The target is a transcriptional regulator of the BlaI/MecI/CopY family, from an unclassified member of the Lachnospiraceae; the chain shown may be one domain of it. Members of this family are typically repressors that bind DNA.

Target sequence: MEHEKLFEGEYRFMQVIWENAPVNSGRLVELCDKAFGWKKSTTYTMIKKMTEKGYIENNNATISVLIGRDQAEKEATVDFVDKTFGGSFFDMFAAFYGGKKISEEEALELKKLIDEYKEK

The binder is a nanobody, a single antibody domain that meets its target mainly through three loops, CDR1, CDR2 and CDR3. It is numbered sequentially along the chain shown, not by an antibody scheme.

Starting binder: QVQLVESGGGLVQAGGSLRLSCVVSGSIPIIYAAGWYRQAPGKQRELVAAIVGPSGTNYVDSVKGRFTISKDNAKKTVYLQMNSLKPEDTADYFCNLYVDSGGIRQVWGQGTQVTVSS

The two are predicted to dock like this:
Amino acid sequence: MEHEKLFEGEYRFMQVIWENAPVNSGRLVELCDKAFGWKKSTTYTMIKKMTEKGYIENNNATISVLIGRDQAEKEATVDFVDKTFGGSFFDMFAAFYGGKKISEEEALELKKLIDEYKEK
Amino acid sequence: QVQLVESGGGLVQAGGSLRLSCVVSGSIPIIYAAGWYRQAPGKQRELVAAIVGPSGTNYVDSVKGRFTISKDNAKKTVYLQMNSLKPEDTADYFCNLYVDSGGIRQVWGQGTQVTVSS
């Protein structure tokens, strides 16, 4: 299932929802005011936006999660690797190793990770 | 400002356990990737464990089965659970993170000392 990526502000908003859902939209307005200083209208605009993007559902002012934190984080991580390392998870892990050789066992685990995140 | 504080180090007997924490202060929404490194006196800093995304982990062979890296983006914290500690694990332990704080940034901590006695 593919859905539109979260921008930074949208991710911050979703963190509040993931921590509190299911949550009443009025309560969410209070939480976002405390966390970000958002006006009520801003919070409702974001509720509408995240609903349209398929991340949440708003039923009678009750907000519930459609896309969980782990899935959204996985997608954000793929985008980060794309932007920073040209889509290469190997290049990203090599940066952690500081140019050291990766053992045969480490290479196998990296291959499993890559298969889990993205197939080509 | 984004700052990084390691904690949980100390003196422990061989066979014991420690849990290291790396807490990111400041206003950040996500830790993309993190690594724990260690440096013993007179040696080069070496990677110990890395985590990418919610659960993609990798370990150097010498710590496999004994150490576990994890992270919690809600708490802005990266952990290293260290079990079955050996004197050879004695080192300064450092956390390195990729975070989004007005752009993607790599951040290092000051380190925490782990000493494993026989």
């Amino acid at each position: 299932m593919e859905h539109e990526k979260l921008f930074e502000g949208e991710y911050r908003f979703m963190q509040v929802i993931w921590e509190n859902a299911p949550v009443n939209s009025g309560r969410l307005v209070e939480l976002c005011d405390k966390a970000f200083g958002w006006k009520k209208s801003t919070t409702y605009t974001m509720i509408k936006k995240m609903t349209e993007k398929g991340y949440i559902e708003n039923n009678n002012a009750t907000i519930s999660v459609l896309i969980g934190r782990d899935q959204a984080e996985k997608e954000a991580t793929v985008d980060f690797v794309d932007k920073t390392f040209g889509g290469s998870f190997f290049d990203m892990f090599a940066a952690f190793y500081g140019g050291k050789k990766i053992s045969e066992e480490e290479a196998l685990e990296l291959k499993k990770l890559i298969d889990e995140y993205k197939e080509k | 400002q984004v700052q990084l504080v390691e904690s949980g180090g100390g003196l422990v007997q061989a066979g014991g356990s420690l849990r290291l924490s790396c807490v990111v202060s400041g206003s950040i929404p996500i830790i993309y990737a993190a690594g724990w490194y260690r440096q013993a006196p007179g040696k080069q800093r070496e990677l110990v464990a890395a985590i990418v995304g919610p659960s993609g982990t990798n370990y150097v062979d010498s710590v496999k089965g004994r150490f576990t890296i994890s992270k919690d983006n809600a708490k802005k914290t990266v952990y290293l659970q260290m079990n079955s500690l050996k004197p050879e694990d004695t080192a300064d332990y450092f956390c390195n993170l990729y975070v989004d704080s007005g752009g993607i940034r790599q951040v290092w901590g000051q380190g925490t000392q782990v000493t494993v006695s026989s």

The site is mostly helical and has two characters. One part is greasy and aromatic, with the target's Phe80, Met92, Phe93, Phe96 and Tyr117. The other is charged, with the target's Glu8, Asp70, Glu73, Lys74 and Glu105. In the starting model, the binder's Tyr32 and Tyr98 lie against Phe80, its Val52 sits on Met92 and Phe93, and its Lys71 and Lys64 form salt bridges with Glu73 and Glu105.

Structures and outcomes here are computed, not measured: each effect on binding is a call made from how a structure prediction model scores the interface. Whether any of these designs really binds is unknown. Each step makes one or two changes to the best design so far, called the reference.

## Step 1: Tyr32 to Arg

The change is Tyr32 to Arg, in CDR1. It seems to diminish predicted affinity, so the reference stays as it is. In the reference, the binder's Tyr32 rests against the target's Ala76 and Phe80. The model gives no trustworthy placement for Arg32, so its new contacts are unknown. A likely reason is that Ala76 and Phe80 suit a greasy side chain and offer no opposite charge to an arginine.

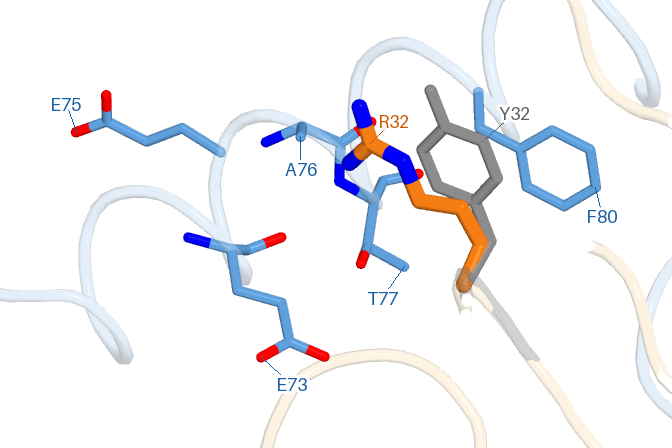
Close-up of Tyr32 to Arg laid onto the earlier design's pose, with the old side chain in gray, the new one in orange and target residues including Ala76 and Phe80 in blue. Here and below, any dashes link polar atoms that lie close in one sampled model; the text counts only contacts that most of the models share.

## Step 2: Gly53 to Met with Asp100 to Lys

Two changes come together: Gly53 to Met in CDR2 and Asp100 to Lys in CDR3. If both are made, predicted binding is likely to be much poorer, and the reference is kept. Gly53 only grazes the target's Glu73, Thr77 and Tyr117. Asp100 sits near the target's Glu8, an unfavorable pairing of like charges that a lysine might be expected to relieve. Neither new side chain is placed reliably, and the contacts do not explain the size of the drop. Nor can the two changes be told apart.

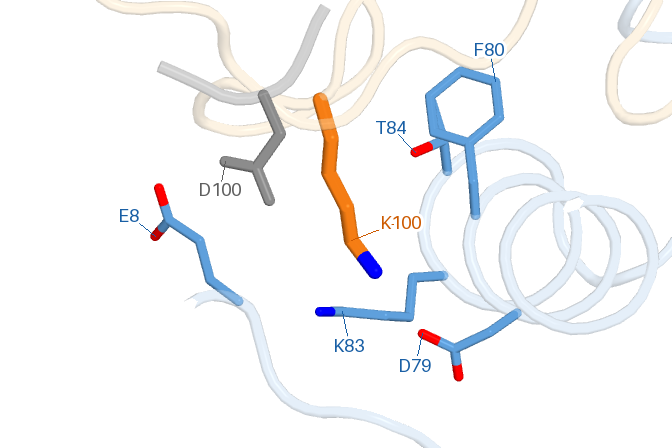
Close-up of Asp100 to Lys laid onto the earlier design's pose, with target residues including Glu8, Asp79 and Phe80.

## Step 3: Tyr32 to Val with Asp100 to Arg

The changes are Tyr32 to Val in CDR1 and Asp100 to Arg in CDR3. In this model, the pair renders the binder less sticky toward the target, and the reference is unchanged. Valine is nonpolar, so it suits Ala76 and Phe80 in kind, but it is much smaller than tyrosine and probably covers less of them. Arg100, like a lysine there, reverses the charge near the target's Glu8. The pose of both new side chains is uncertain, and the loss cannot be assigned to either one.

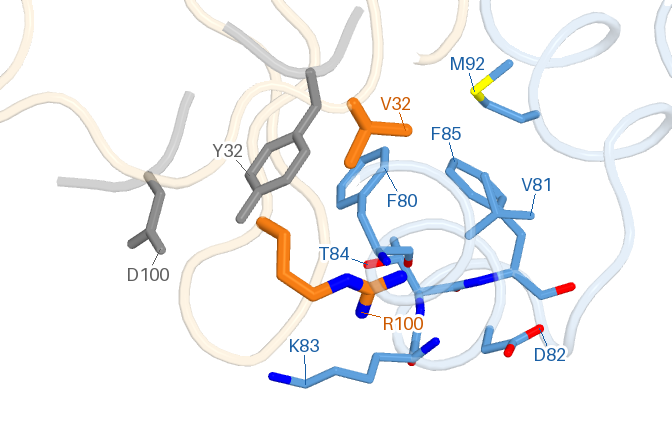
Close-up of Tyr32 to Val and Asp100 to Arg laid onto the earlier design's pose, with target residues including Phe80, Asp82 and Met92.

## Step 4: Ile31 to Asn

The change is Ile31 to Asn, in CDR1. Against the reference, it likely loses on predicted binding, and it is not carried forward. Ile31 has only a marginal contact, with the target's Glu73, so there is little direct contact to lose. Asn31 has no dependable placement either. The contacts do not explain this result; a residue can matter without touching the target much.

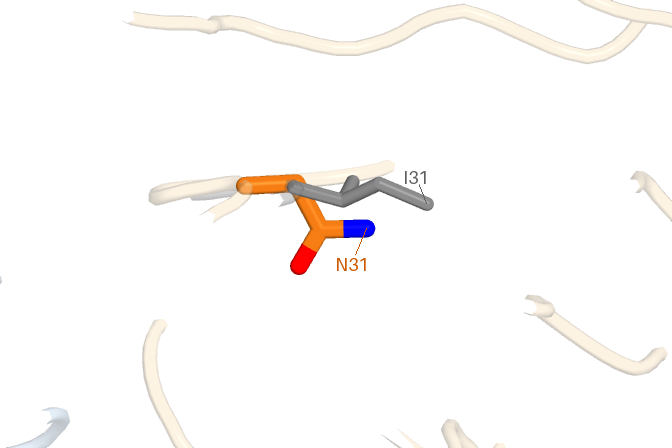
Close-up of Ile31 to Asn, where no target residue is close enough to be drawn.

## Step 5: Pro29 to Arg with Val52 to Leu

Here Pro29 becomes Arg in CDR1 and Val52 becomes Leu in CDR2. In simulations of the complex, this variant is predicted to bind less favorably than the reference, which stays in place. Pro29 holds the target's Gln15 through a backbone hydrogen bond. Val52 lies on the target's Met92 and Phe93, and its backbone hydrogen-bonds to Tyr117. Leucine is as greasy as valine, so polarity is not the issue at position 52. With both new side chains poorly resolved, the cause stays open.

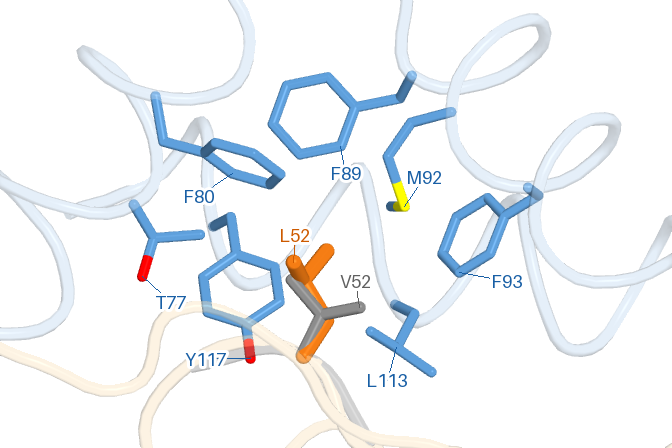
Close-up of Val52 to Leu, with target residues including Met92, Phe93 and Tyr117.

## Step 6: Tyr32 to Ile with Gly35 to Thr

The changes are Tyr32 to Ile and Gly35 to Thr, both in CDR1. Scored against the target, the variant shows a predicted loss in affinity, so the reference holds. Isoleucine keeps a nonpolar side chain facing Ala76 and Phe80, though without tyrosine's ring. Gly35 just brushes the target's Phe96, and threonine adds bulk there. Either change could be responsible, and the model is not sure where the new side chains go.

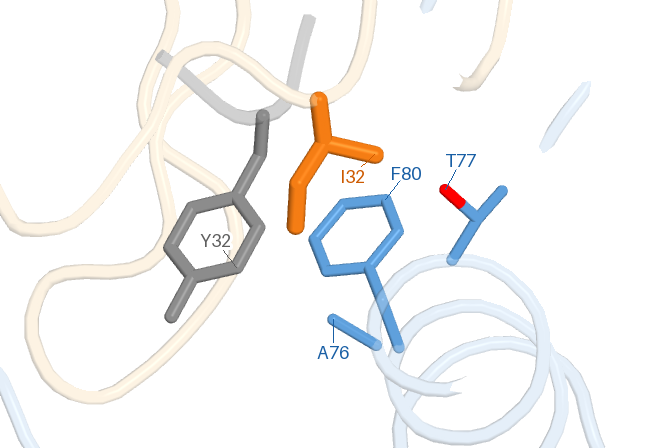
Close-up of Tyr32 to Ile, with the target's Ala76, Thr77 and Phe80.

## Step 7: Ile30 to Gly

The change is Ile30 to Gly, in CDR1. It seems to diminish predicted affinity, and the reference is retained. Ile30 lies against the target's Tyr11 and Glu73. Glycine has no side chain to put there, so the loss of nonpolar contact with Tyr11 is a plausible reason. This change is made alone, so the effect belongs to position 30, although the new pose is uncertain.

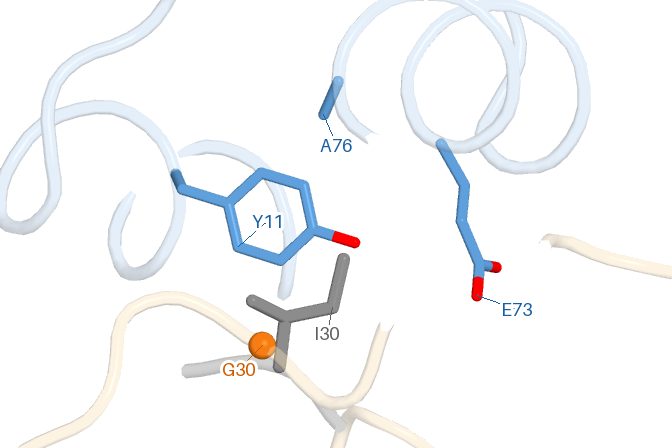
Close-up of Ile30 to Gly, with the target's Tyr11, Glu73 and Ala76.

## Step 8: Ser27 to Asp with Gly56 to Ile

The changes are Ser27 to Asp in CDR1 and Gly56 to Ile in CDR2. If both are made, predicted binding is likely to be better, and the pair becomes the new reference. Ser27 has no steady contact with the target; Asp27 forms a salt bridge with the target's Arg12, though it also sits near the like-charged Glu8. Gly56 barely reaches the target's Leu113, whereas Ile56 lies against Phe89, Phe93, Ile114 and Tyr117. Pro29 also gains contact with Glu8. Greasy contact and paired charge may both help, but the step does not divide the credit.

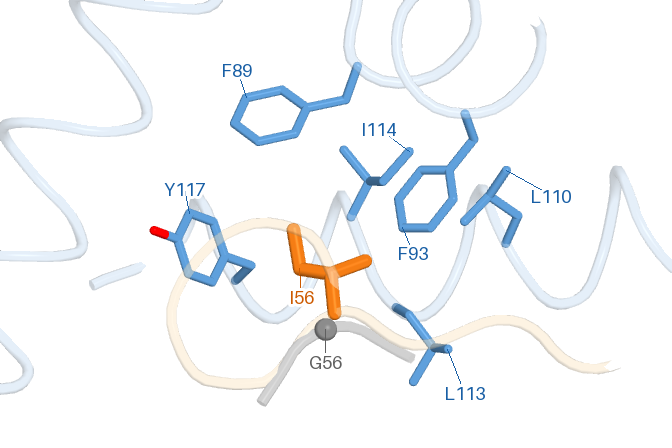
Close-up of Gly56 to Ile, with target residues including Phe89, Phe93, Ile114 and Tyr117.

## Step 9: Thr57 to Phe

The change is Thr57 to Phe, in CDR2. In this model, it renders the binder less sticky toward the target, and the step 8 design remains the reference. Thr57 lightly touches the target's Phe93 and Leu113. Phe57, despite its large ring, manages only a light touch on Leu113. Nearby, Pro54 gains contact with Lys74, but Pro29 loses Tyr11, Ile56 loses Ile114 and Tyr98 loses Met92. The added bulk probably disturbs its neighbors without earning a firm contact of its own.

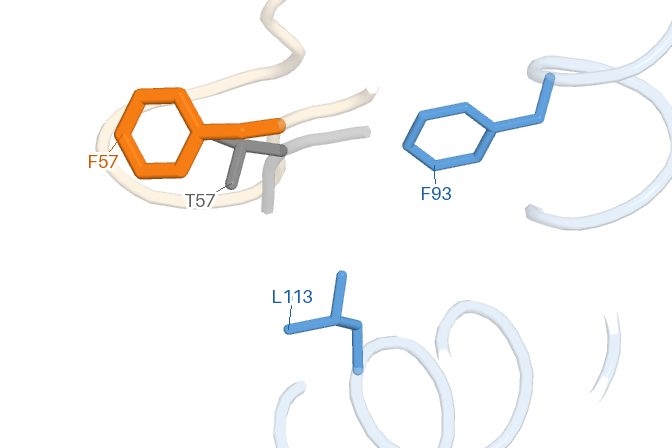
Close-up of Thr57 to Phe, with the target's Phe93 and Leu113.

## Step 10: Pro29 to Thr

The change is Pro29 to Thr, in CDR1. Against the reference, it likely wins on predicted binding, and it is carried forward. Pro29 lies against the target's Glu8 and Tyr11. Thr29 keeps Tyr11, gives up its packing on Glu8, and gains a hydrogen bond from its backbone to Gln15. That added polar contact may account for the improvement. It comes from the backbone, so the threonine side chain does not make it directly.

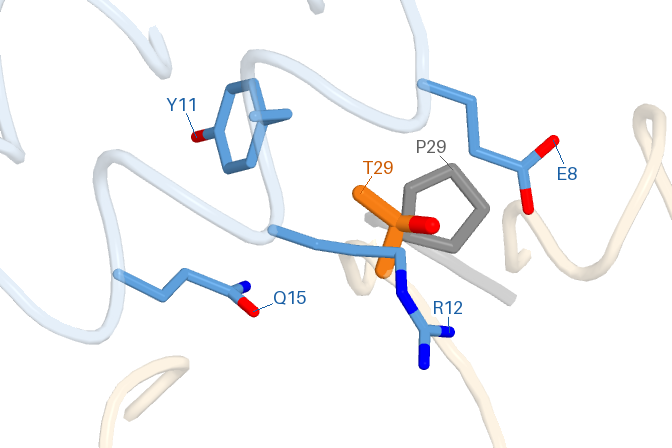
Close-up of Pro29 to Thr, with the target's Glu8, Tyr11, Arg12 and Gln15.

## Step 11: Ile56 to Leu

The change is Ile56 to Leu, in CDR2. In simulations of the complex, this variant is predicted to bind more favorably than the reference and takes its place. Ile56 touches the target's Phe89, Phe93, Ile114 and Tyr117. Leu56 keeps all four and adds Leu113. Nearby, Pro54 trades Tyr117 for Asp70. The two side chains are equally greasy and similar in size, so the fuller nonpolar contact is the likelier reason.

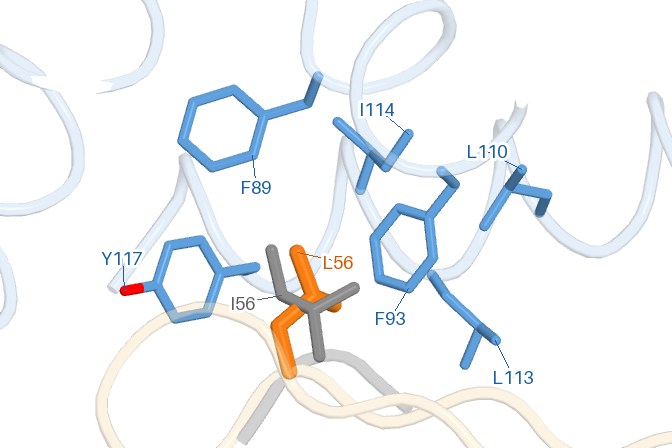
Close-up of Ile56 to Leu, with target residues including Phe89, Phe93, Leu113 and Tyr117.

## Step 12: Ile104 to Gly

The change is Ile104 to Gly, in CDR3. Scored against the target, it gives a predicted loss in affinity, so the step 11 design stays the reference. Ile104 lies on the target's Phe80; Gly104 has no steady contact. Farther off, Asp27 loses its salt bridge with Arg12 and is left near Glu8, Thr29 loses its backbone bond to Gln15, and Ile30 loses Glu73. Tyr32 does pick up Thr77. Removing a greasy side chain from Phe80 is a plausible start to the trouble.

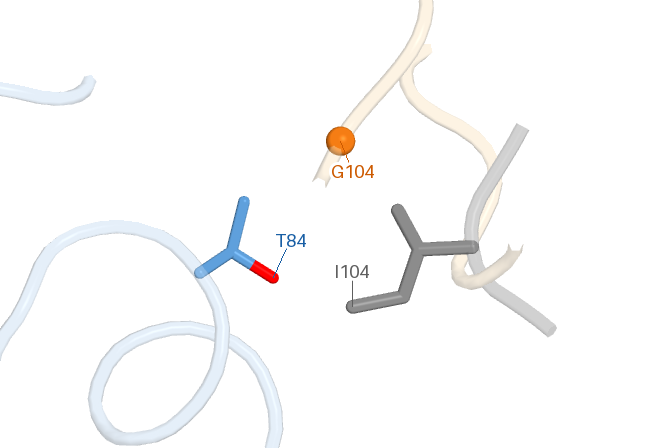
Close-up of Ile104 to Gly, the old binder laid onto the new pose, with the target's Thr84.

## Step 13: Leu56 to Val

The change is Leu56 to Val, in CDR2. It seems to diminish predicted affinity, and Leu56 stays in the reference. Val56 keeps the target's Phe93 and Tyr117 but loses Phe89, Leu113 and Ile114. Pro54 regains Tyr117 and gives up Asp70. Valine is just as nonpolar but shorter, so reduced reach is the likely reason.

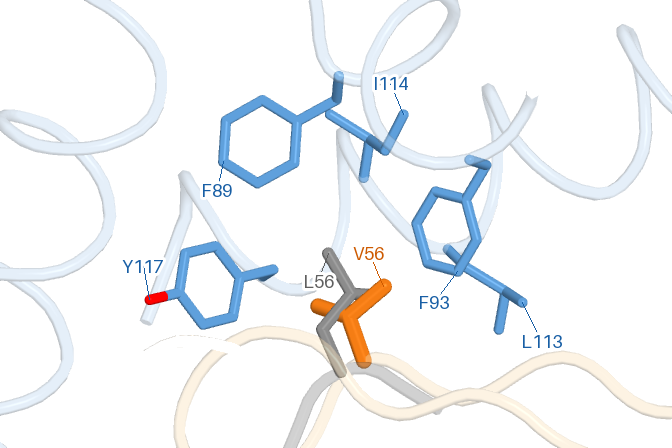
Close-up of Leu56 to Val, with target residues including Phe89, Phe93, Leu113 and Ile114.

## Step 14: Val52 to Pro with Ser55 to Asp

The changes are Val52 to Pro and Ser55 to Asp, both in CDR2. If both are made, predicted binding is likely to be much poorer, and the reference is untouched. Asp55 forms a salt bridge with the target's Lys74, where Ser55 only grazed Tyr117. Pro52, however, keeps Phe93 and loses Phe89 and Met92. Ala50 loses Phe93, Pro54 loses Asp70 and Leu56 loses Ile114, while Asn73 gains packing on Glu73. The new charge pair apparently does not make up for the lost greasy contact, though the two changes are not separated.

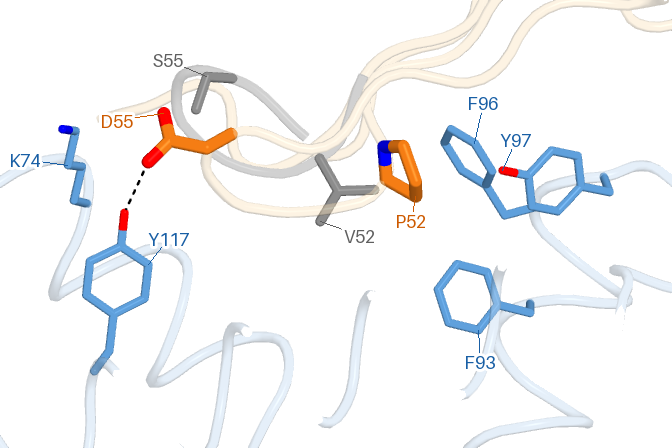
Close-up of Val52 to Pro and Ser55 to Asp, the old binder laid onto the new pose, with target residues including Lys74, Phe93 and Tyr117.

## Step 15: Tyr32 to Leu

The change is Tyr32 to Leu, in CDR1. In this model, it renders the binder about as sticky toward the target as before, so it is not adopted and Tyr32 remains. Leu32 rests on the target's Ala76 and Phe80, just as Tyr32 does. A sizeable greasy side chain seems to be enough here, with no strict need for an aromatic ring.

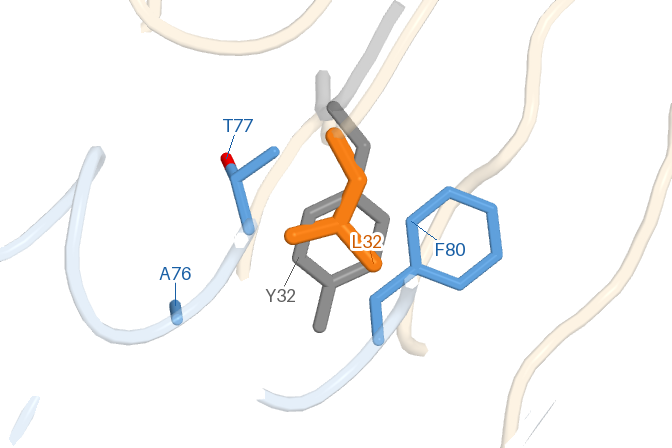
Close-up of Tyr32 to Leu, with the target's Ala76, Thr77 and Phe80.

## Step 16: Val52 to Phe with Leu56 to Ile

The changes are Val52 to Phe and Leu56 to Ile, both in CDR2. Against the reference, the pair likely loses heavily on predicted binding and is not kept. Phe52 holds the target's Met92 and Phe93 and swaps Phe89 for Phe96. Ile56 keeps only Tyr117 of the five residues Leu56 touches. Ala50 loses Phe93 and Tyr98 loses Met92, while Pro54 gains Tyr117. Asp27 now sits near Glu8 and Lys76 near Arg12, both like-charged, although Asp61 moves clear of Glu106. The larger ring may displace its neighbors, but the pair leaves that unproven.

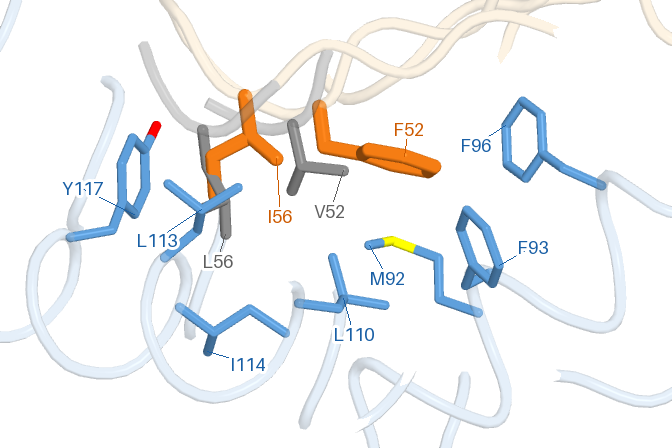
Close-up of Val52 to Phe and Leu56 to Ile, with target residues including Met92, Phe93, Phe96 and Tyr117.

## Step 17: Asn96 to Trp

The change is Asn96 to Trp, in CDR3. In simulations of the complex, this variant is predicted to bind less favorably than the reference, which stands. Asn96 barely meets the target's Phe96, while Trp96 lies firmly against it. Pro54 also gains Tyr117. In exchange, Asn58 loses Leu110 and Tyr98 loses Met92. The bulky ring probably gains its own contact at the expense of others.

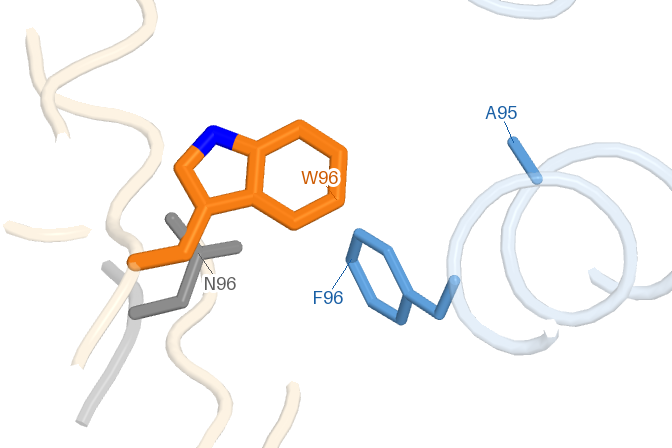
Close-up of Asn96 to Trp, with the target's Ala95 and Phe96.

## Step 18: Tyr32 to Ser

The change is Tyr32 to Ser, in CDR1. Scored against the target, it gives a large predicted loss in affinity, and the reference keeps Tyr32. Ser32 still touches Phe80 and gains Thr77, but loses Ala76. Asp27 loses its salt bridge with Arg12, and Thr29 loses its hydrogen bonds to Glu8 and Gln15. Small gains by Pro54, Asn73 and Ile104 do not offset this. Serine is small and polar, a likely mismatch for a greasy patch.

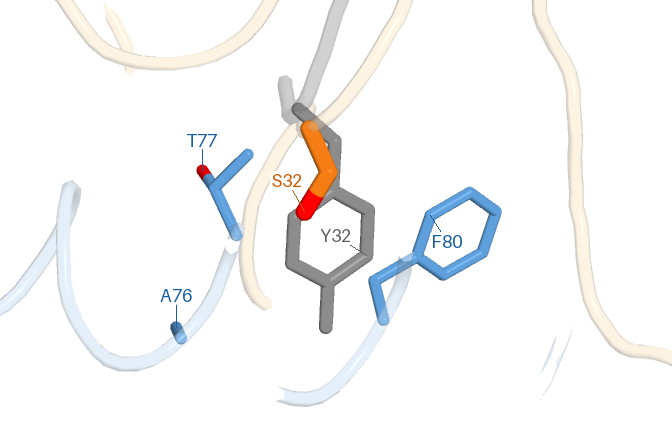
Close-up of Tyr32 to Ser, with the target's Ala76, Thr77 and Phe80.

## The best design

The best design overall is the one from step 11. It differs from the start by Ser27 to Asp, Pro29 to Thr and Gly56 to Leu, and is predicted to bind far better than the start. Confidence in its modelled interface is moderate.

Final binder: QVQLVESGGGLVQAGGSLRLSCVVSGDITIIYAAGWYRQAPGKQRELVAAIVGPSLTNYVDSVKGRFTISKDNAKKTVYLQMNSLKPEDTADYFCNLYVDSGGIRQVWGQGTQVTVSS

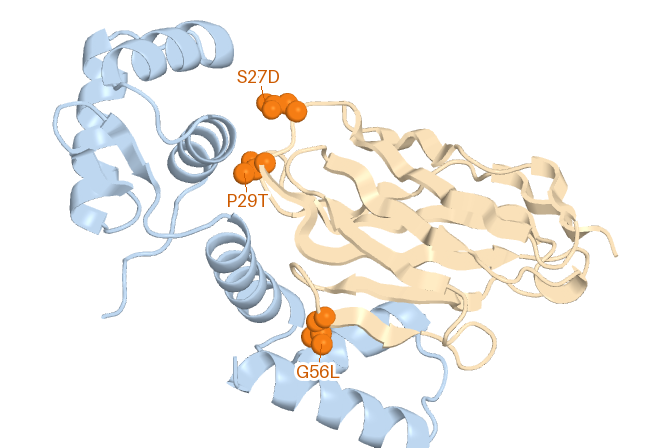
The whole final complex, with the target in pale blue, the binder in pale orange and the side chains that differ from the start as orange spheres.

## What this target wants from a binder

The predictions favor a greasy core. Position 56 is the clearest case: leucine scores above both isoleucine and valine in single changes, reaching the target's Phe89, Phe93, Leu113, Ile114 and Tyr117. Position 32 wants a sizeable nonpolar or aromatic side chain against Ala76 and Phe80. Tyrosine and leucine score alike, while arginine and serine score worse; valine and isoleucine also fare worse, but only alongside other changes. Isoleucine at 30 and at 104 is worth keeping, since glycine costs predicted affinity at each. Valine at 52 is best left alone, though each of its replacements was tried with a second change.

Around that core, the predictions favor threonine at 29. Aspartate at 27 can pair with Arg12, but its own share of the gain is unproven. Lys71 and Lys64 form modelled salt bridges with acidic target residues and were never varied.

What to avoid is bulk that displaces its neighbors, as with phenylalanine at 57 or tryptophan at 96. Reversing the charge at 100 looks sensible beside Glu8, yet both attempts, each paired with another change, score worse. A new contact is worth having only if the surrounding ones survive it.